# A nanobody at the surface of a cytochrome c domain

The target, a cytochrome c domain-containing protein from Hyphomicrobiales: MRIKAVFASLALGSALVAGSAAMAAEGPYTQAQLDKGKSEYNGACRQCHAKEGAGALGPALKGDAFLKVFGGKPVAELRDYIHTNMPQNAPGSLTEDQLNVLTAYILSLNGFTPGQTEMSADSAKGAQLTP

The starting binder, a 121-residue nanobody: EVQLVESGGGLVQPGGSLTLSCAASGSISNIYTIAWYRQAPGKKRELVAGISHTGKIIYMDSVKGRFTISRDNAKNSVYLQMNSLRAEDTAVYYCTANVPTPGTYKFKAYWGQGTLVTVSS

Predicted starting complex, target first:
Amino acid sequence: MRIKAVFASLALGSALVAGSAAMAAEGPYTQAQLDKGKSEYNGACRQCHAKEGAGALGPALKGDAFLKVFGGKPVAELRDYIHTNMPQNAPGSLTEDQLNVLTAYILSLNGFTPGQTEMSADSAKGAQLTP
Amino acid sequence: EVQLVESGGGLVQPGGSLTLSCAASGSISNIYTIAWYRQAPGKKRELVAGISHTGKIIYMDSVKGRFTISRDNAKNSVYLQMNSLRAEDTAVYYCTANVPTPGTYKFKAYWGQGTLVTVSS
Repeated sequence: MRIKAVFASLALGSALVAGSAAMAAEGPYTQAQLDKGKSEYNGACRQCHAKEGAGALGPALKGDAFLKVFGGKPVAELRDYIHTNMPQNAPGSLTEDQLNVLTAYILSLNGFTPGQTEMSADSAKGAQLTP
Repeated sequence: EVQLVESGGGLVQPGGSLTLSCAASGSISNIYTIAWYRQAPGKKRELVAGISHTGKIIYMDSVKGRFTISRDNAKNSVYLQMNSLRAEDTAVYYCTANVPTPGTYKFKAYWGQGTLVTVSS
């Protein structure tokens, strides 16, 4: 009989607290739309809304005040608001592609991540702005 | 309702200076931003400079170092000091005020009548 070492394993039960990482909300937009939206934002929107939507001449495009207005509603309400009201010097002038990529960028500022669905007028109606 | 009156436009030679004034009246307590826009013939209206209710100031790149925006809250007025004027600065200059609708992200823009600035030899 070979028994030459019994290590008393102190099984300290490491309670791995696997904190459930809250899964980031998947947005109805692609990575390509997000990348283009960042570029379009910095070229046309940043002068009023500042870097990463922080707010300057225009209000912040993220955080509690923004979500109080647009949170829990269809993404289409945000997309339609942008179409109707922005840019201030030429309301209604944004193309469908610009609306799609800019909406994607603003969602990304509010805890959404890209997915496989393209942003469009239709997909915006089917998605909730619930980060 | 907000009313805006611009003044101070005129004809000036290149390298000259003008001061534009924008006097605000009416329901002005909730103005979020006052800004100057300009529109040259055949061009879209463009932001020149603005000042927010928190004192943040923005200039378009082409006017930085030449134009200065300032605010006199006691007179409810905003000023645009324009130095080193160029022919490209020729435009109608508009004052605008942005007022939020309470409880929304909807802003109403009020526009003045405009004041003409001509930079010409």

The site centres on two target loops. The binder's CDR1 and CDR2 gather around the one running from A56 to A60, while its framework and CDR3 meet the one carrying Q88 and N89. CDR3 also reaches target P59 and the helical residues V69, F70 and Y81. Numbering is sequential along each chain and follows no antibody scheme.

All structures and binding changes here are computational predictions, not laboratory observations. Each mutant is built on and compared with the reference, meaning the best design so far.

## CDR1 and CDR3 around target L57, P59 and Q88

Binder F107, in CDR3, rests against target P59. Does F107I reduce binding?

Result: No, predicted binding holds, and the reference is unchanged. Isoleucine gives up the proline contact, but its backbone hydrogen-bonds to target Y81, and binder K106 gains a salt bridge to target E77. Binder Y32 and Y105 lose some packing, so gains and losses may cancel.

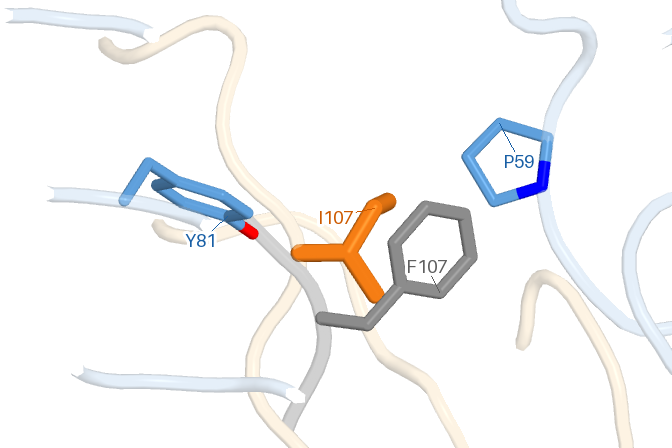
F107I beside target P59 and Y81, with the old side chain gray, the new one orange and target residues blue. Dashes in these pictures mark polar contacts in a single prediction; the description keeps to bonds found in a majority of the models.

Binder T33 touches target L57 and hydrogen-bonds to its backbone, while binder N98 hydrogen-bonds to target Q88. Does the T33I and N98L mutant retain, exceed or fall short of the reference's binding?

Result: It is predicted to fall far short, with no reliable placement on the target. Neither new side chain can hydrogen-bond, which may explain the drop, though the blame cannot be divided between them.

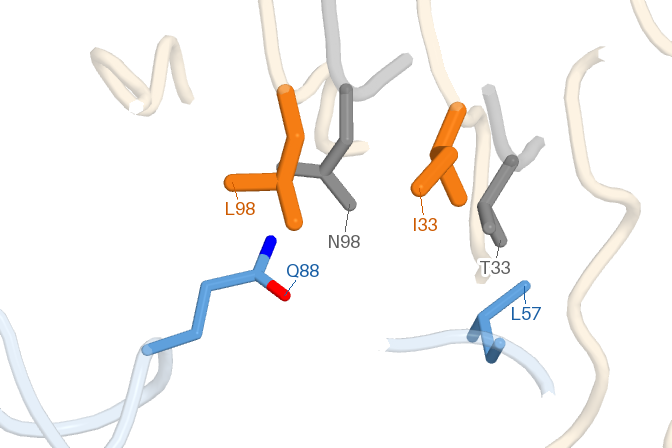
T33I and N98L with target L57 and Q88.

Binder Y32, in CDR1, lies across target L57, G58 and P59. How would you describe the impact of Y32F?

Result: Negligible, according to the prediction, so tyrosine stays. Phenylalanine covers the same residues, suggesting that the ring does the work and the hydroxyl adds little.

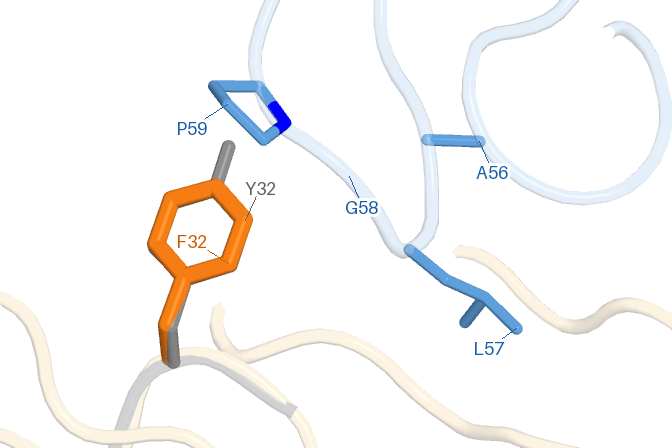
Y32F against the target loop from A56 to P59.

Y32R replaces that same ring, and A109E changes a CDR3 alanine that touches target Q88. Does the pair reduce binding?

Result: Yes, predicted binding drops sharply, and the modelled complex is too uncertain to read contacts from. Both mutations put charge where a neutral side chain packed, and either could be responsible.

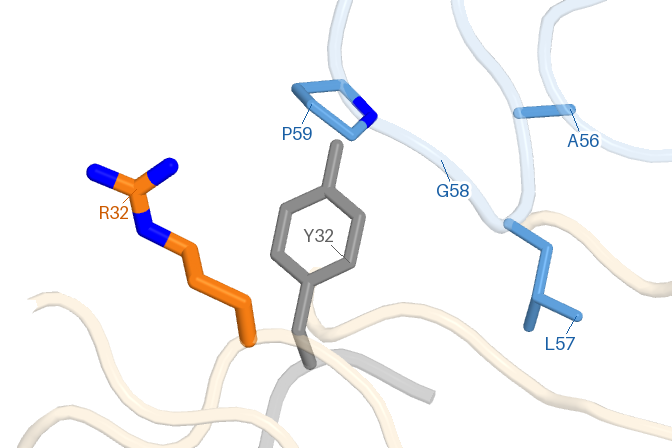
Y32R with target A56, L57, G58 and P59.

Binder G50, in CDR2, only grazes target L57, which the Y32 ring also contacts. With Y32R and G50A together, is binding retained, exceeded or reduced?

Result: Greatly reduced in the prediction, again without a dependable bound arrangement. Suspicion falls on the shared Y32R, since flexible, charged arginine may be a poor substitute for a ring, but it is never tested alone.

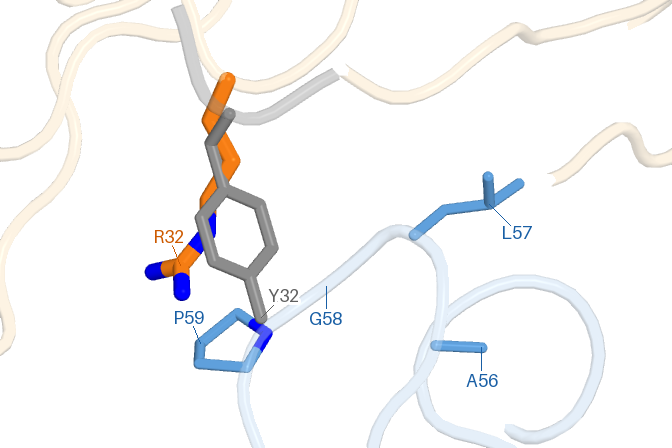
Y32R next to target residues A56 through P59.

Binder T33 holds target L57 through packing and a hydrogen bond to its backbone. What is the impact of T33R?

Result: Most likely negligible, and the reference stands. Arginine still touches L57 but hydrogen-bonds to target Q88 instead. Binder Y37 loses its own bond to Q88, and binder S52 gains packing as Y32 loses some, which looks like an even trade.

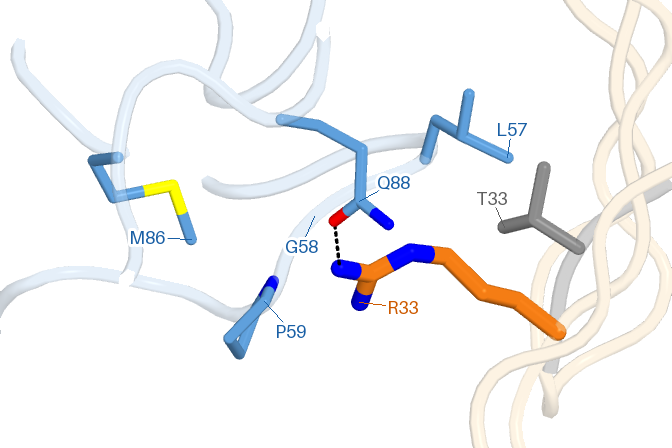
T33R among target L57, G58, P59, M86 and Q88.

F107Y adds a hydroxyl to the binder ring that sits on target P59. Does it weaken binding?

Result: No, computed binding is about the same, and phenylalanine stays. Tyrosine keeps the proline contact and adds a backbone hydrogen bond to target Y81, while binder Y32 and Y105 shed a little packing. The hydroxyl finds no evident partner.

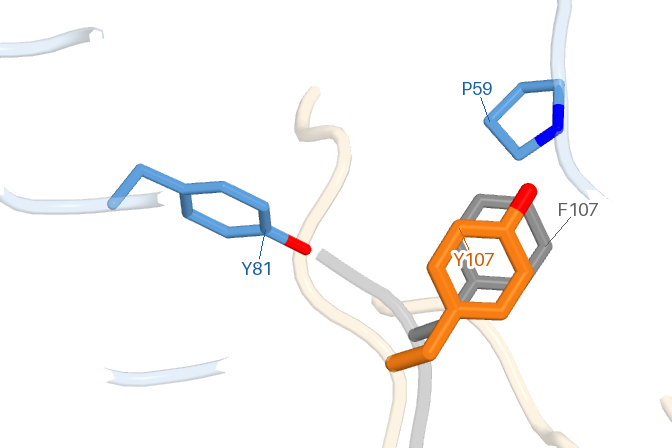
F107Y with target P59 and Y81.

Binder A35, in CDR1, makes no lasting contact with the target. Does A35I match, exceed or fall short of the reference?

Result: It far exceeds it in predicted binding and becomes the reference. Isoleucine reaches target L57, probably filling a space that alanine leaves open beside this hydrophobic side chain. Binder Y32 and L47 lose contact with L57. Meanwhile, binder Y37 settles against target Q88, binder Y105 meets target K68, and binder K106 forms a salt bridge with target E77.

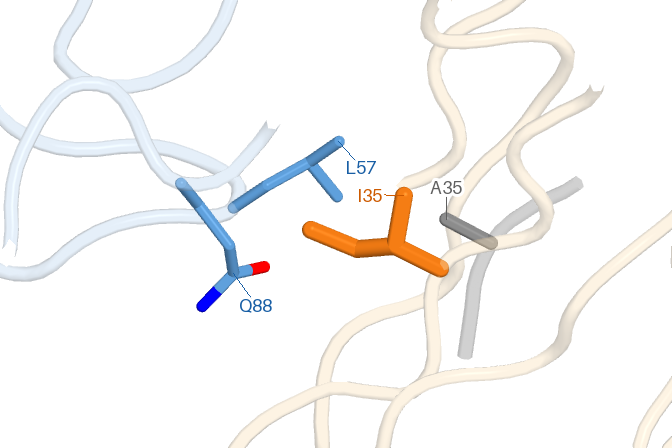
A35I with target L57 and Q88.

## CDR3 near target K68 and V69

In this reference, binder Y105 leans on target K68, while binder G103 has no stable partner. What impact do G103R and Y105G have together?

Result: Positive, by the prediction, and both are carried forward. R103 makes no consistent target contact and G105 merely brushes target V69. The contacts do not explain the gain, and neither mutation can be credited alone.

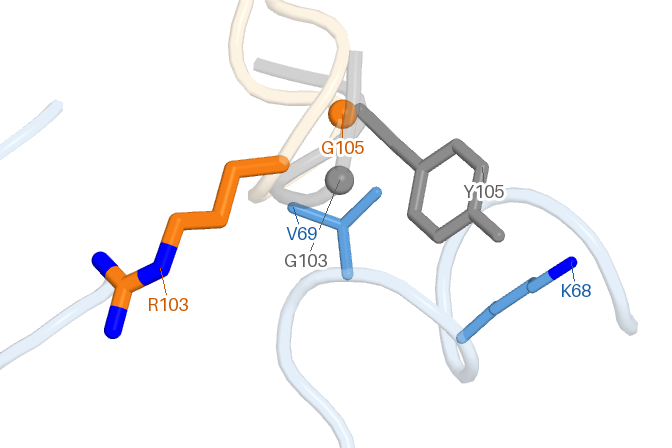
G103R and Y105G with target K68 and V69.

## The CDRs facing target A56, L57 and Q88

Binder I35 sits against target L57. Does making it polar with I35Q reduce binding?

Result: Yes, modelled binding falls, so isoleucine stays. Glutamine still touches L57 and adds a hydrogen bond to target Q88. Binder L47, A109 and W111 gain contacts, although Y37 stops packing against Q88. Stripping water from an amide beside a leucine may cost more than the new bond repays.

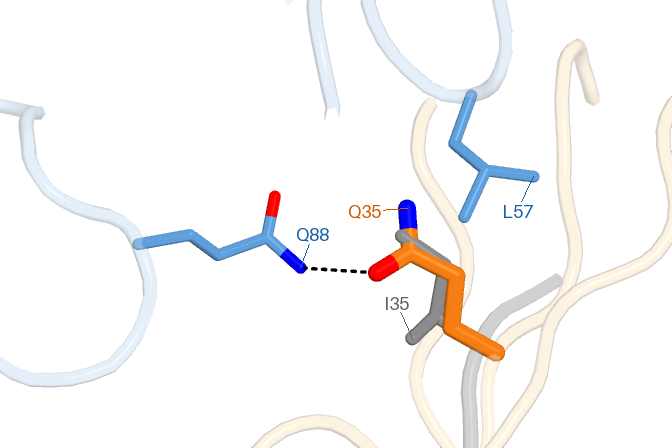
I35Q with target L57 and Q88.

Binder S52, in CDR2, makes only glancing contact with target A56. Does S52Y retain, exceed or fall short of the reference's binding?

Result: It falls far short in the prediction and is dropped. Yet tyrosine packs against target A56 and L57 and hydrogen-bonds to their backbones, while binder L47 and W111 gain contacts. None of this accounts for the loss, though the large ring may fit awkwardly among its present neighbours.

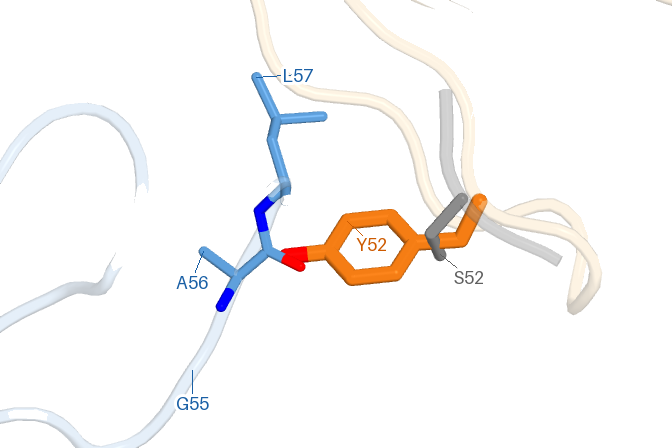
S52Y beside target G55, A56 and L57.

Binder T33 still touches target L57 and bonds to its backbone. How would you describe the impact of T33S?

Result: Positive, most likely, and S33 joins the reference. Serine keeps both interactions, so the contacts alone give no reason for the predicted gain. Losing threonine's branching methyl may let the hydroxyl sit more comfortably. Size alone seems an unlikely explanation, since arginine is tolerated in the starting design.

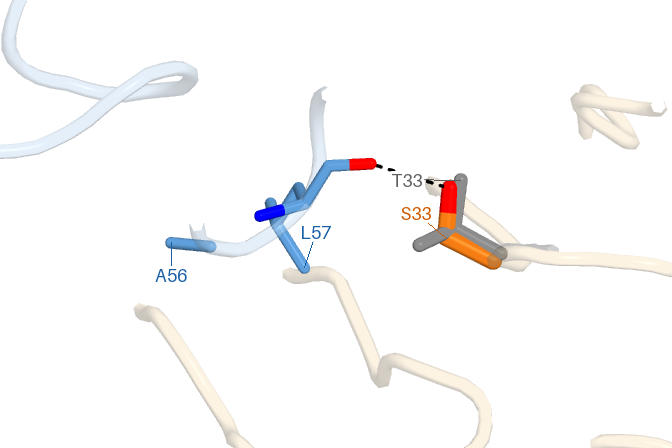
T33S with target A56 and L57.

Binder F107 now contacts target P59 and makes a backbone hydrogen bond to target Y81. Does F107H reduce binding?

Result: No, binding is expected to hold, and the reference stays. Histidine preserves both interactions. A bond made through the backbone needs no particular side chain, which may be why isoleucine, tyrosine and histidine are all accepted here.

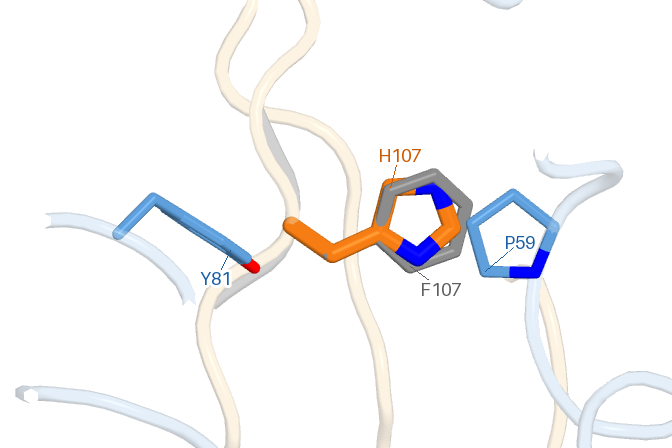
F107H with target P59 and Y81.

Binder I35 packs against target L57, and binder S52 skims target A56 and L57. Does combining I35T with S52Y retain, exceed or fall short of the reference's binding?

Result: It retains it, as modelled, and neither mutation is kept. T35 touches L57, and Y52 lies against A56 and L57. Binder Y32 gains hydrogen bonds to the target loop's backbone and L47 regains L57, while binder K56 loses target A56. The smaller residues at 35 and 33 may make room for tyrosine, but both differ from the earlier S52Y mutant, so their roles cannot be separated.

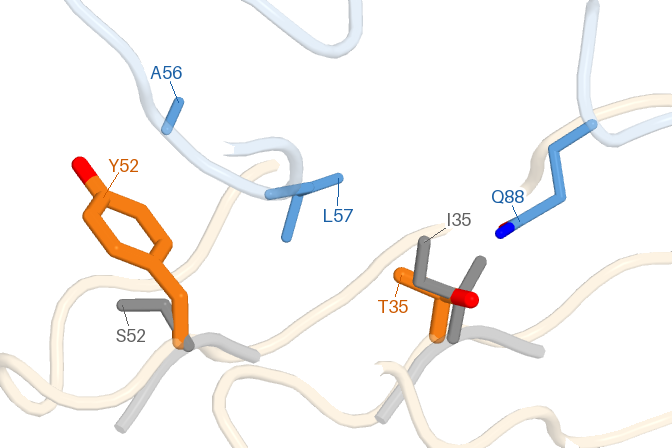
I35T and S52Y with target A56, L57 and Q88.

Binder N98, in CDR3, hydrogen-bonds to target Q88. What is the impact of N98R?

Result: Negative, according to the model, so asparagine stays. Arginine lies against Q88 without the hydrogen bond, and binder Y37 loses both its bond and its packing there. The long side chain probably disrupts a polar arrangement that suits a short amide.

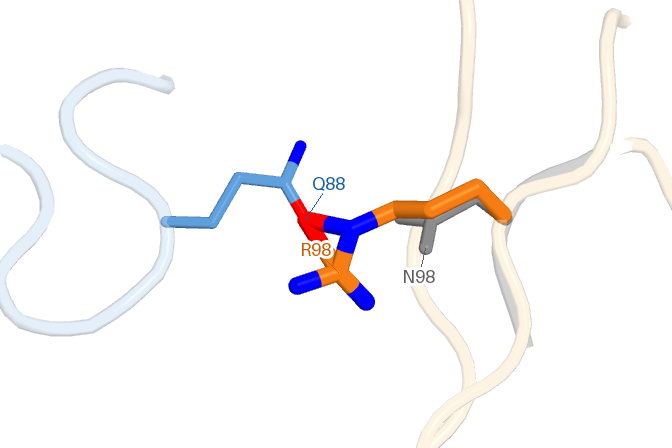
N98R with target Q88.

## The whole interface

The best design carries T33S, A35I, G103R and Y105G, and is predicted to bind far better than the start: EVQLVESGGGLVQPGGSLTLSCAASGSISNIYSIIWYRQAPGKKRELVAGISHTGKIIYMDSVKGRFTISRDNAKNSVYLQMNSLRAEDTAVYYCTANVPTPRTGKFKAYWGQGTLVTVSS

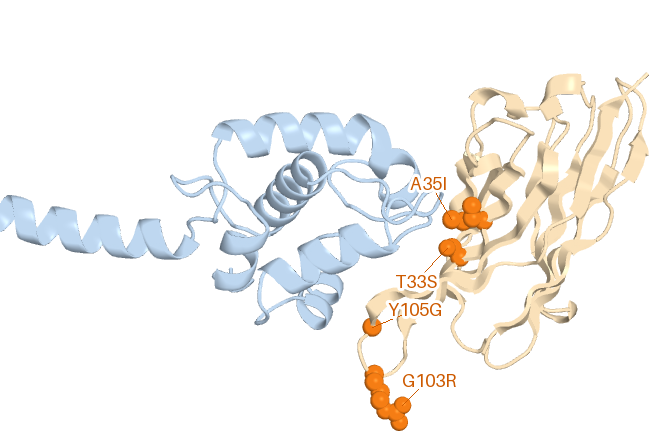
The final complex, with the target pale blue, the binder pale orange and side chains that differ from the start as orange spheres.

The predictions favor a binder that surrounds target L57. That means hydrophobic isoleucine at binder position 35, an aromatic ring at 32, and serine at 33 to bond with the target backbone, with binder I58 adding packing. At target Q88, they favor keeping the hydrogen bonds from binder Y37 and N98, while binder R45 holds neighbouring target N89.

On the helical side, binder K106 packs against target V69, F70 and Y81 and pairs with E77, though no mutant tests it. Position 107 accepts several side chains, and R103 with G105 is favored as a pair.

The predictions argue against glutamine at 35, arginine at 98, the combinations containing arginine at 32, and making 33 and 98 hydrophobic together. Tyrosine at 52 is neutral at best and very costly in one setting. Extra contacts do not guarantee better predicted binding here, and the largest gain comes from giving target L57 a hydrophobic neighbour that can reach it.